# Side-chain changes in a minibinder for a ketosteroid isomerase-like protein

This site on a ketosteroid isomerase-like protein from Arthrobacter poses a mixed chemical problem. A binder has to cover phenylalanine, proline and valine side chains while also accommodating a histidine, serines and a charged arginine.

Target sequence: MDFDTVLAQYHEALDTFARGDARDIKRLYSHGRDIVLANPFGPAVRGWADVEERTDFAVAHFRDGECRSFDSLYRLVSADTAVIHEVEHWKAKVSGRAEASPFILRVTTVFRREDGTWHVALRHADPISSPDDNGPLRGGRA

Starting 69-residue minibinder: MRRRYRTFELDMTEEEVRRKPIEYMAMALDILDENGMEEHAMNELLGATLKEEDGKLYLIVRIDPYPNL

Structure prediction before any mutation:
Amino acid sequence: MDFDTVLAQYHEALDTFARGDARDIKRLYSHGRDIVLANPFGPAVRGWADVEERTDFAVAHFRDGECRSFDSLYRLVSADTAVIHEVEHWKAKVSGRAEASPFILRVTTVFRREDGTWHVALRHADPISSPDDNGPLRGGRA
Amino acid sequence: MRRRYRTFELDMTEEEVRRKPIEYMAMALDILDENGMEEHAMNELLGATLKEEDGKLYLIVRIDPYPNL
């Protein structure tokens, strides 16, 4: 399976995740001991056991959502490693609330090939206020 | 560069947040929505800090030095 196909599956897995289902993202993750998840729900964790637990913790917060818009900012694909940097546009209902809450994440994802198949090895996702809002470093622009 | 914060007292203890993280998230979003941040409340919450002080728990939202001044 080529990388472009796996990337599309990754994006679909995030969309499904927004609806409270982590099965596809878990399948796409490598289940090794050296993989990393760093998302907003806690400190970074390493290794599949902890990554799975953090993923289950995060997905339990969301239902009835979507993640279907991705701003691609960087991509490097080699024979056995790929790195992408994207802005992800999410919305989802937090359990117990009636209204969907939008959020925007700035995300680096590292993929690696394992036995001929691409898997997620690292996801680092942090919130931002908007794709164009990087804070005070933009002061004084003309 | 001077950063600014908005601080909100939570009706939960730190232990309750650990036990009931989804209830915490829903309460915090309600507070932020009611305080004029509804368009970006989730992003503010995901980047916020919790601080316990004198037996009370506070949600601390870091406001960029954007023109709140």
């Amino acid at each position: 399976m080529d990388f472009d196909t796996v990337l599309a599956q990754y994006h679909e897995a995030l969309d499904t995740f927004a609806r409270g289902d982590a099965r596809d993202i878990k399948r796409l993750y490598s289940h090794g001991r050296d993989i990393v998840l760093a998302n907003p729900f806690g400190p970074a964790v390493r290794g599949w056991a902890d990554v799975e637990e953090r993923t289950d913790f995060a997905v339990a917060h969301f239902r009835d959502g979507e993640c279907r818009s991705f701003d691609s900012l960087y991509r490097l694909v080699s024979a056995d490693t790929a790195v992408i940097h994207e802005v992800e546009h999410w919305k989802a209902k937090v359990s117990g609330r009636a209204e969907a809450s939008p959020f925007i994440l700035r995300v680096t994802t590292v993929f690696r090939r394992e036995d001929g198949t691409w898997h997620v090895a690292l996801r680092h996702a942090d919130p931002i206020s908007s794709p164009d809002d990087n804070g005070p470093l933009r002061g004084g622009r003309a | 560069m001077r950063r600014r914060y908005r601080t909100f007292e939570l009706d939960m203890t730190e232990e309750e947040v650990r036990r009931k993280p989804i209830e915490y998230m829903a309460m915090a979003l309600d507070i932020l929505d009611e305080n004029g941040m509804e368009e970006h409340a989730m992003n503010e919450l995901l980047g916020a800090t919790l601080k316990e002080e004198d037996g009370k728990l506070y949600l601390i939202v870091r406001i960029d030095p954007y023109p709140n001044l």

The binder meets the site with its second and third helices. All structures and binding outcomes here are computed, and none has been measured. Each mutant is made from, and compared with, the best design so far, called the parent. Changes are always in the binder.

1. Met42Glu alters a helix 3 residue that rests on target Ser101 and Phe103, and Tyr66Phe alters a loop residue with no steady contact. The changes decrease predicted affinity, so the parent stays. No reliable pose emerges, possibly because a carboxylate is costly to bury against Phe103.

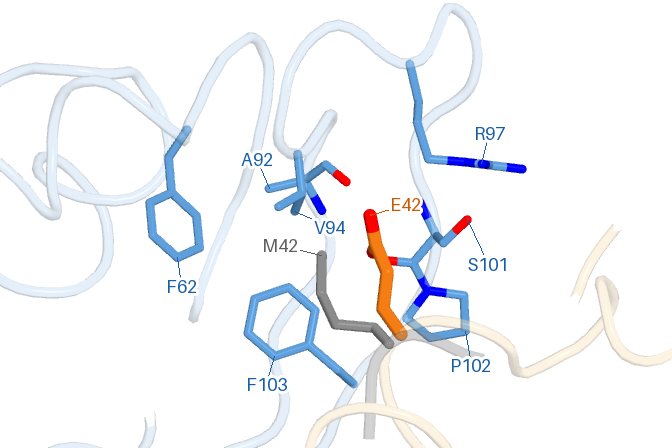
Met42Glu near target Val94, Ser101 and Phe103, with the old side chain gray, the new one orange and target residues blue. These views use one predicted model apiece and draw its polar contacts as dashes; the discussion ignores those that don't recur across predictions.

2. Pro21Gln replaces the helix 2 proline lying against target Phe57, while Met1Arg changes a terminus with no lasting contact. Predicted binding is impaired. The binder cannot be placed with confidence, perhaps because glutamine suits an aromatic face less well than the proline ring does.

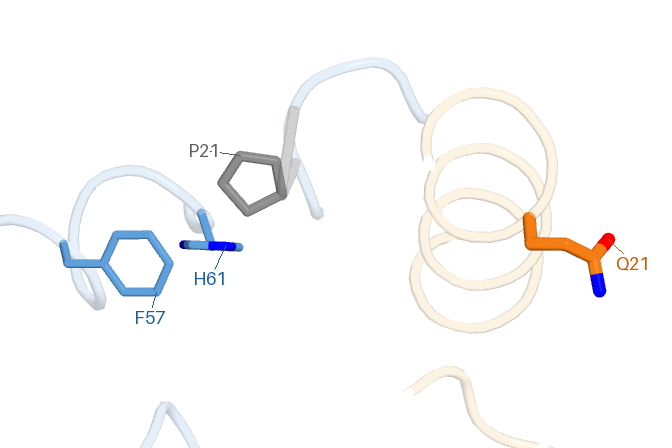
Pro21Gln, overlaid on the parent's pose, near target Phe57 and His61.

3. Ala26Leu enlarges a helix 2 residue touching target Arg97, and Asp64Lys reverses a loop charge outside the interface. The model expects binding to fall. The pose is uncertain, and leucine may need more room than there is beside Arg97.

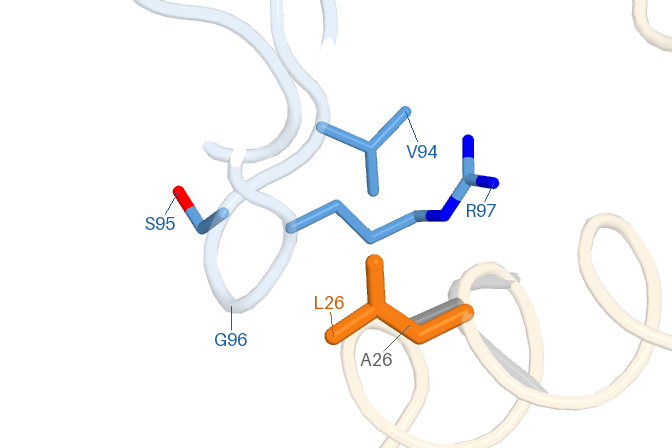
Ala26Leu, overlaid on the parent's pose, near target Val94, Ser95 and Arg97.

4. Met42Phe puts a ring where methionine meets target Ser101 and Phe103, with Met1Trp at the free terminus. Together they make modelled binding weaker. There is no dependable pose, but a rigid ring may fit poorly where methionine can bend.

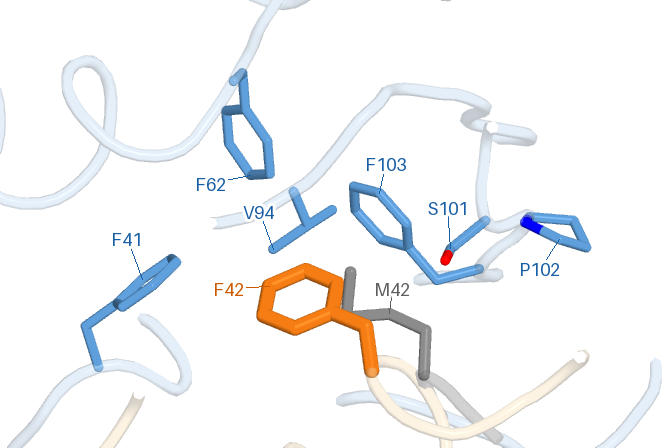
Met42Phe near target Phe41, Phe62, Ser101 and Phe103.

5. Leu46Glu changes the helix 3 leucine nestled against target Pro40, Phe103 and Pro127, and Glu39Gln changes a loop residue that grazes target Pro102. Predicted affinity comes out behind the parent's. No clear binding mode is found, plausibly because these nonpolar neighbours cannot replace the water around a charge.

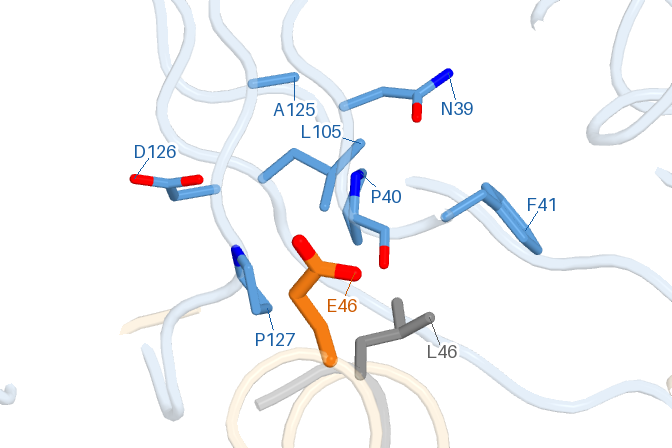
Leu46Glu, overlaid on the parent's pose, near target Pro40, Phe41 and Pro127.

6. Met42Val shortens the side chain on target Ser101 and Phe103, and Pro65Met replaces a loop proline with no steady partner. The changes do not appreciably alter predicted affinity, and the parent is kept. In a shifted pose, Val42 retains Phe103 and Met65 reaches target Ser129, while binder Ala26 and Leu46 lose target Arg97 and Phe103, respectively. Gains and losses may cancel.

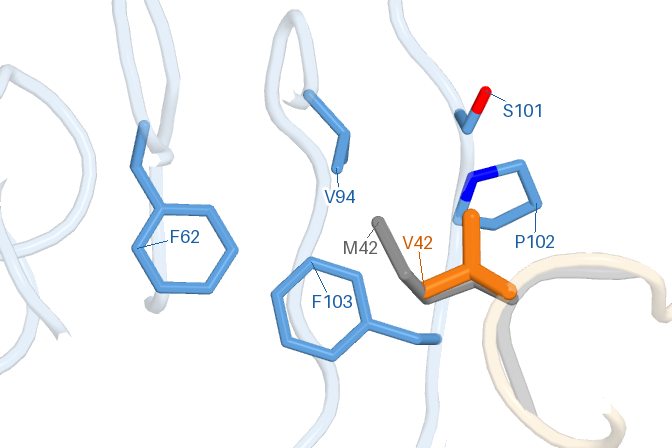
Met42Val near target Val94, Ser101 and Phe103.

7. Leu46Tyr replaces the leucine against target Pro40, Phe103 and Pro127, alongside Tyr66His outside the interface. Computed binding is impaired. The binder's placement becomes doubtful, and tyrosine may be too long or too polar for this patch.

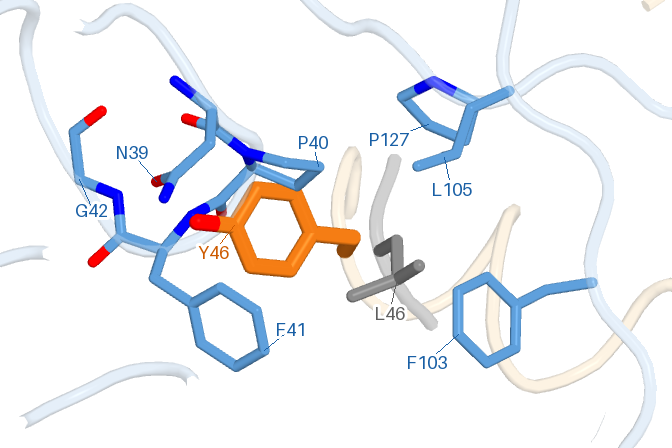
Leu46Tyr, overlaid on the parent's pose, near target Pro40, Phe103 and Pro127.

8. Asp33Leu replaces a helix 2 acid that forms a salt bridge with target Arg97, and Glu44Asp shortens a helix 3 acid with no steady contact. Binding is expected to fall. No trustworthy pose results. Leucine cannot pair with arginine's charge, which is the likelier cause.

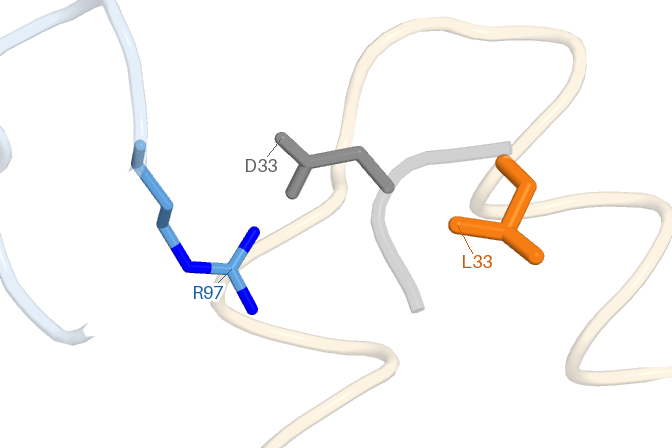
Asp33Leu beside target Arg97.

9. Ile22Val trims a residue on target Ala60 and His61, and Ala26Gly removes the methyl group touching target Arg97. The pair makes predicted binding weaker. The pose is unresolved. Glycine may loosen helix 2, though the two effects are not separated.

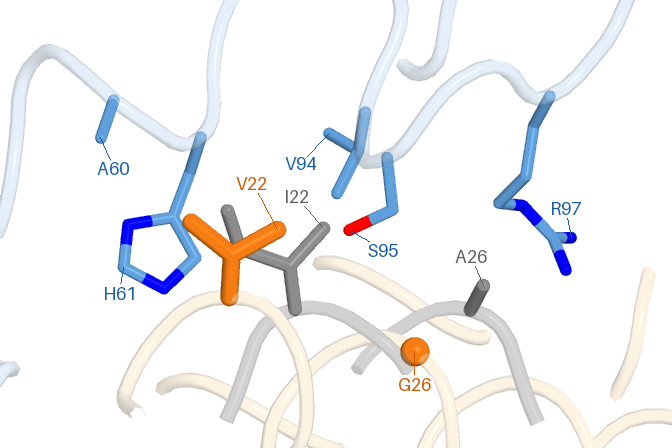
Ile22Val and Ala26Gly near target Ala60, His61 and Arg97.

10. Met25Phe changes the helix 2 residue among target Phe41, His61 and Val94, and Asp33Glu lengthens an acid paired with target Arg97. Predicted affinity comes out ahead, and this mutant becomes the parent. Both positions keep their partners, while the pose shifts and binder Met42 gains target Val94. The ring may fill its partly aromatic surroundings better, or glutamate may reach Arg97 more easily.

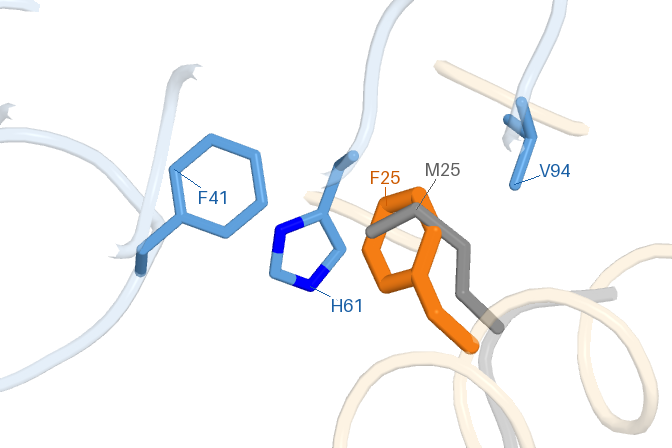
Met25Phe among target Phe41, His61 and Val94.

11. Ile22Arg and Met42Glu put charges where isoleucine meets target Ala60 and His61 and methionine meets target Val94, Ser101 and Phe103. The changes greatly decrease predicted affinity. No convincing pose remains, probably because nonpolar packing is disrupted on both helices at once.

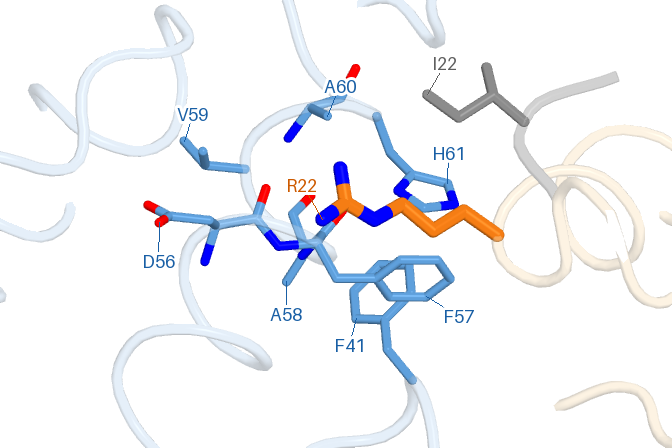
Ile22Arg, overlaid on the parent's pose, near target Phe57, Ala60 and His61.

12. Ile22Arg, at the contact with target Ala60 and His61, now accompanies Leu46Met, where leucine touches target Pro40, Phe41, Phe103 and Pro127. Modelled binding is impaired. The binder shifts, with Arg22 trading Ala60 for target Ser95 and Met46 trading Phe41 for target Phe62. Long, flexible side chains may pack less snugly here than branched ones.

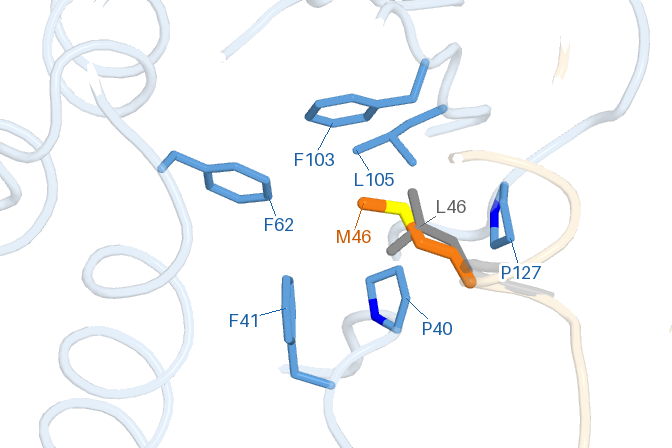
Leu46Met near target Pro40, Phe41, Phe62 and Phe103.

13. Met1Phe and Pro65Gln change two loop residues, neither in steady contact with the target. The model expects binding to rise, and both changes carry forward. In a shifted pose, Gln65 lies against target Ser129 and hydrogen-bonds to its backbone, Phe1 brushes target Arg141, and binder Ala26 leaves target Arg97. The hydrogen bond may contribute, but neither change is tested alone.

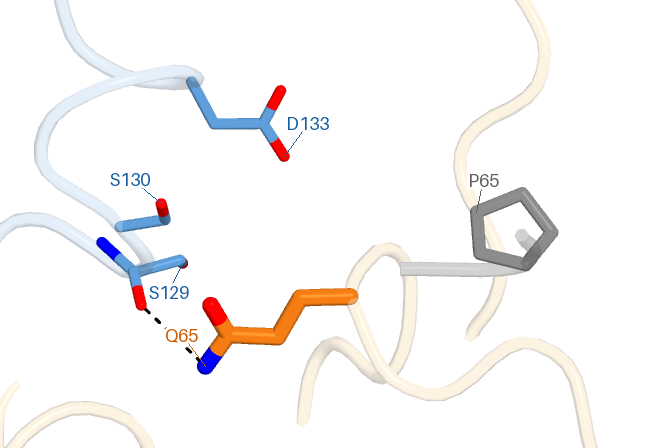
Pro65Gln near target Ser129, Ser130 and Asp133, with the earlier binder overlaid on the new pose.

14. Leu29Phe enlarges a helix 2 residue on target Val94 and Arg97, and Leu46Met again replaces the leucine on target Pro40, Phe41, Phe103 and Pro127. They make computed binding weaker. Phe29 adds target Ser101, Met46 swaps Phe41 for target Phe62, and binder Phe1 and Met42 gain target Gly140 and Phe62, respectively. The added contacts do not explain the loss, which may reflect poorer shape matching.

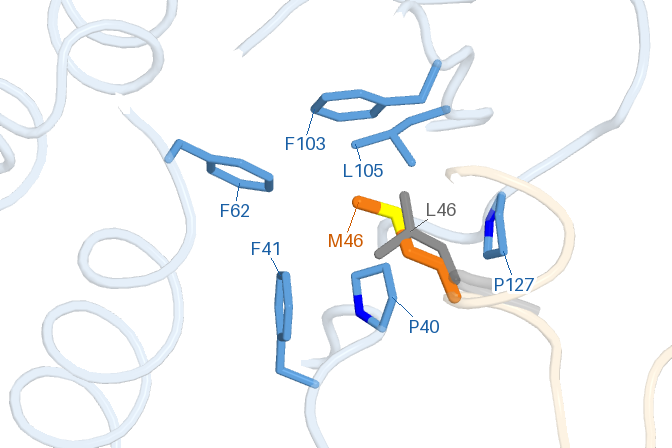
Leu46Met near target Phe41, Phe62, Phe103 and Pro127.

15. Ile22His replaces the residue on target Ala60, His61 and Ser95, and Met42Trp the one on target Val94, Ser101 and Phe103. Predicted affinity comes out far behind the parent's. The complex cannot be modelled reliably, and rigid rings may crowd both positions.

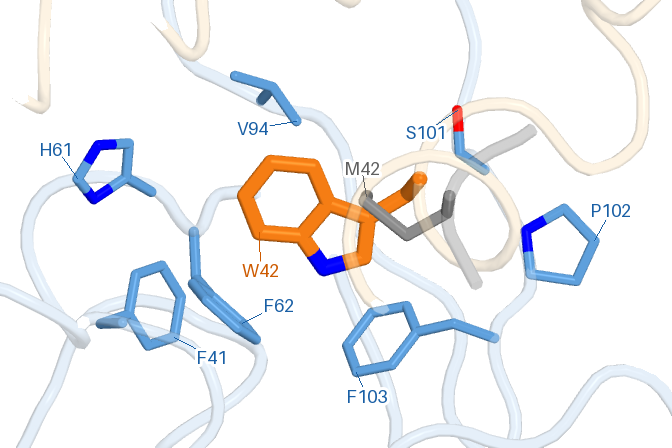
Met42Trp near target Phe62, Val94, Ser101 and Phe103.

16. Ile22Val shortens the residue on target Ala60, His61 and Ser95, and Glu44Leu replaces an acid that only skims target Ser129. The changes increase predicted affinity, giving a new parent. Val22 keeps the same partners and Leu44 has no steady one, so contacts do not explain the gain. Valine is evidently tolerated, which points toward Ala26Gly as the problem in mutant 9, although the parent differs.

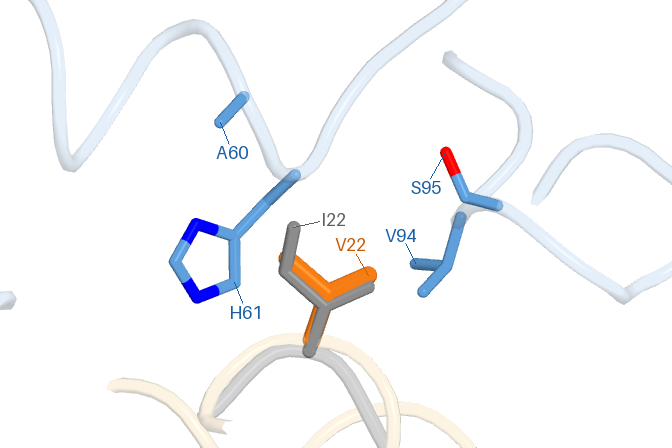
Ile22Val near target Ala60, His61 and Ser95.

17. Leu29Trp replaces the leucine against target Val94 and Arg97, and Phe1Ile changes a terminus that now has no steady contact. Predicted binding is severely impaired. No firm pose is found. As phenylalanine also accompanies a loss here, position 29 may suit aromatic bulk poorly.

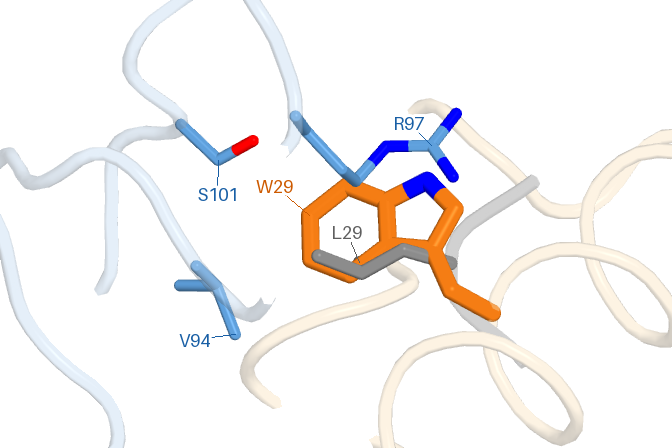
Leu29Trp near target Val94, Arg97 and Ser101.

The best design is mutant 16, carrying Met1Phe, Ile22Val, Met25Phe, Asp33Glu, Glu44Leu and Pro65Gln. Its interface is modelled with confidence, and its predicted binding is far better than the starting design's.

Final sequence: FRRRYRTFELDMTEEEVRRKPVEYFAMALDILEENGMEEHAMNLLLGATLKEEDGKLYLIVRIDQYPNL

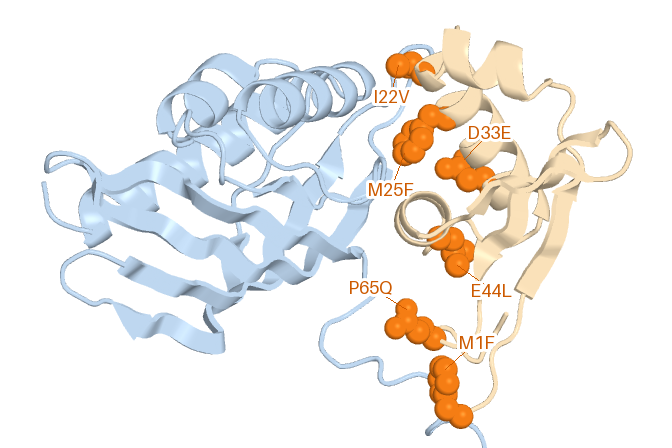
The final complex, with the target pale blue, the binder pale orange and side chains that differ from the start as orange spheres.

The predictions favor a closely fitted nonpolar face with acids beside it. On binder helix 2, that means proline at 21 against target Phe57, a branched aliphatic residue at 22 against target Ala60 and His61, and phenylalanine at 25 among target Phe41, His61 and Val94. Alanine at 26 and leucine at 29 rest against target Arg97, whose charge is met by binder Asp30 and Glu33.

On helix 3, they favor methionine at 42 against target Val94, Ser101 and Phe103, with valine apparently tolerated, and leucine at 46 against target Pro40, Phe41, Phe103 and Pro127. Binder Asn43, never varied, hydrogen-bonds to the backbone of target Ile104. Glutamine at 65 may help, though its bond to target Ser129 is not among the final design's steady contacts.

Because every mutant carries two changes, rules for single positions are inferences. With that caution, the predictions favor avoiding charges at 22, 42 and 46, aromatic rings at 22, 29, 42 and 46, methionine at 46, glycine or leucine at 26, glutamine at 21, and loss of the acid at 33.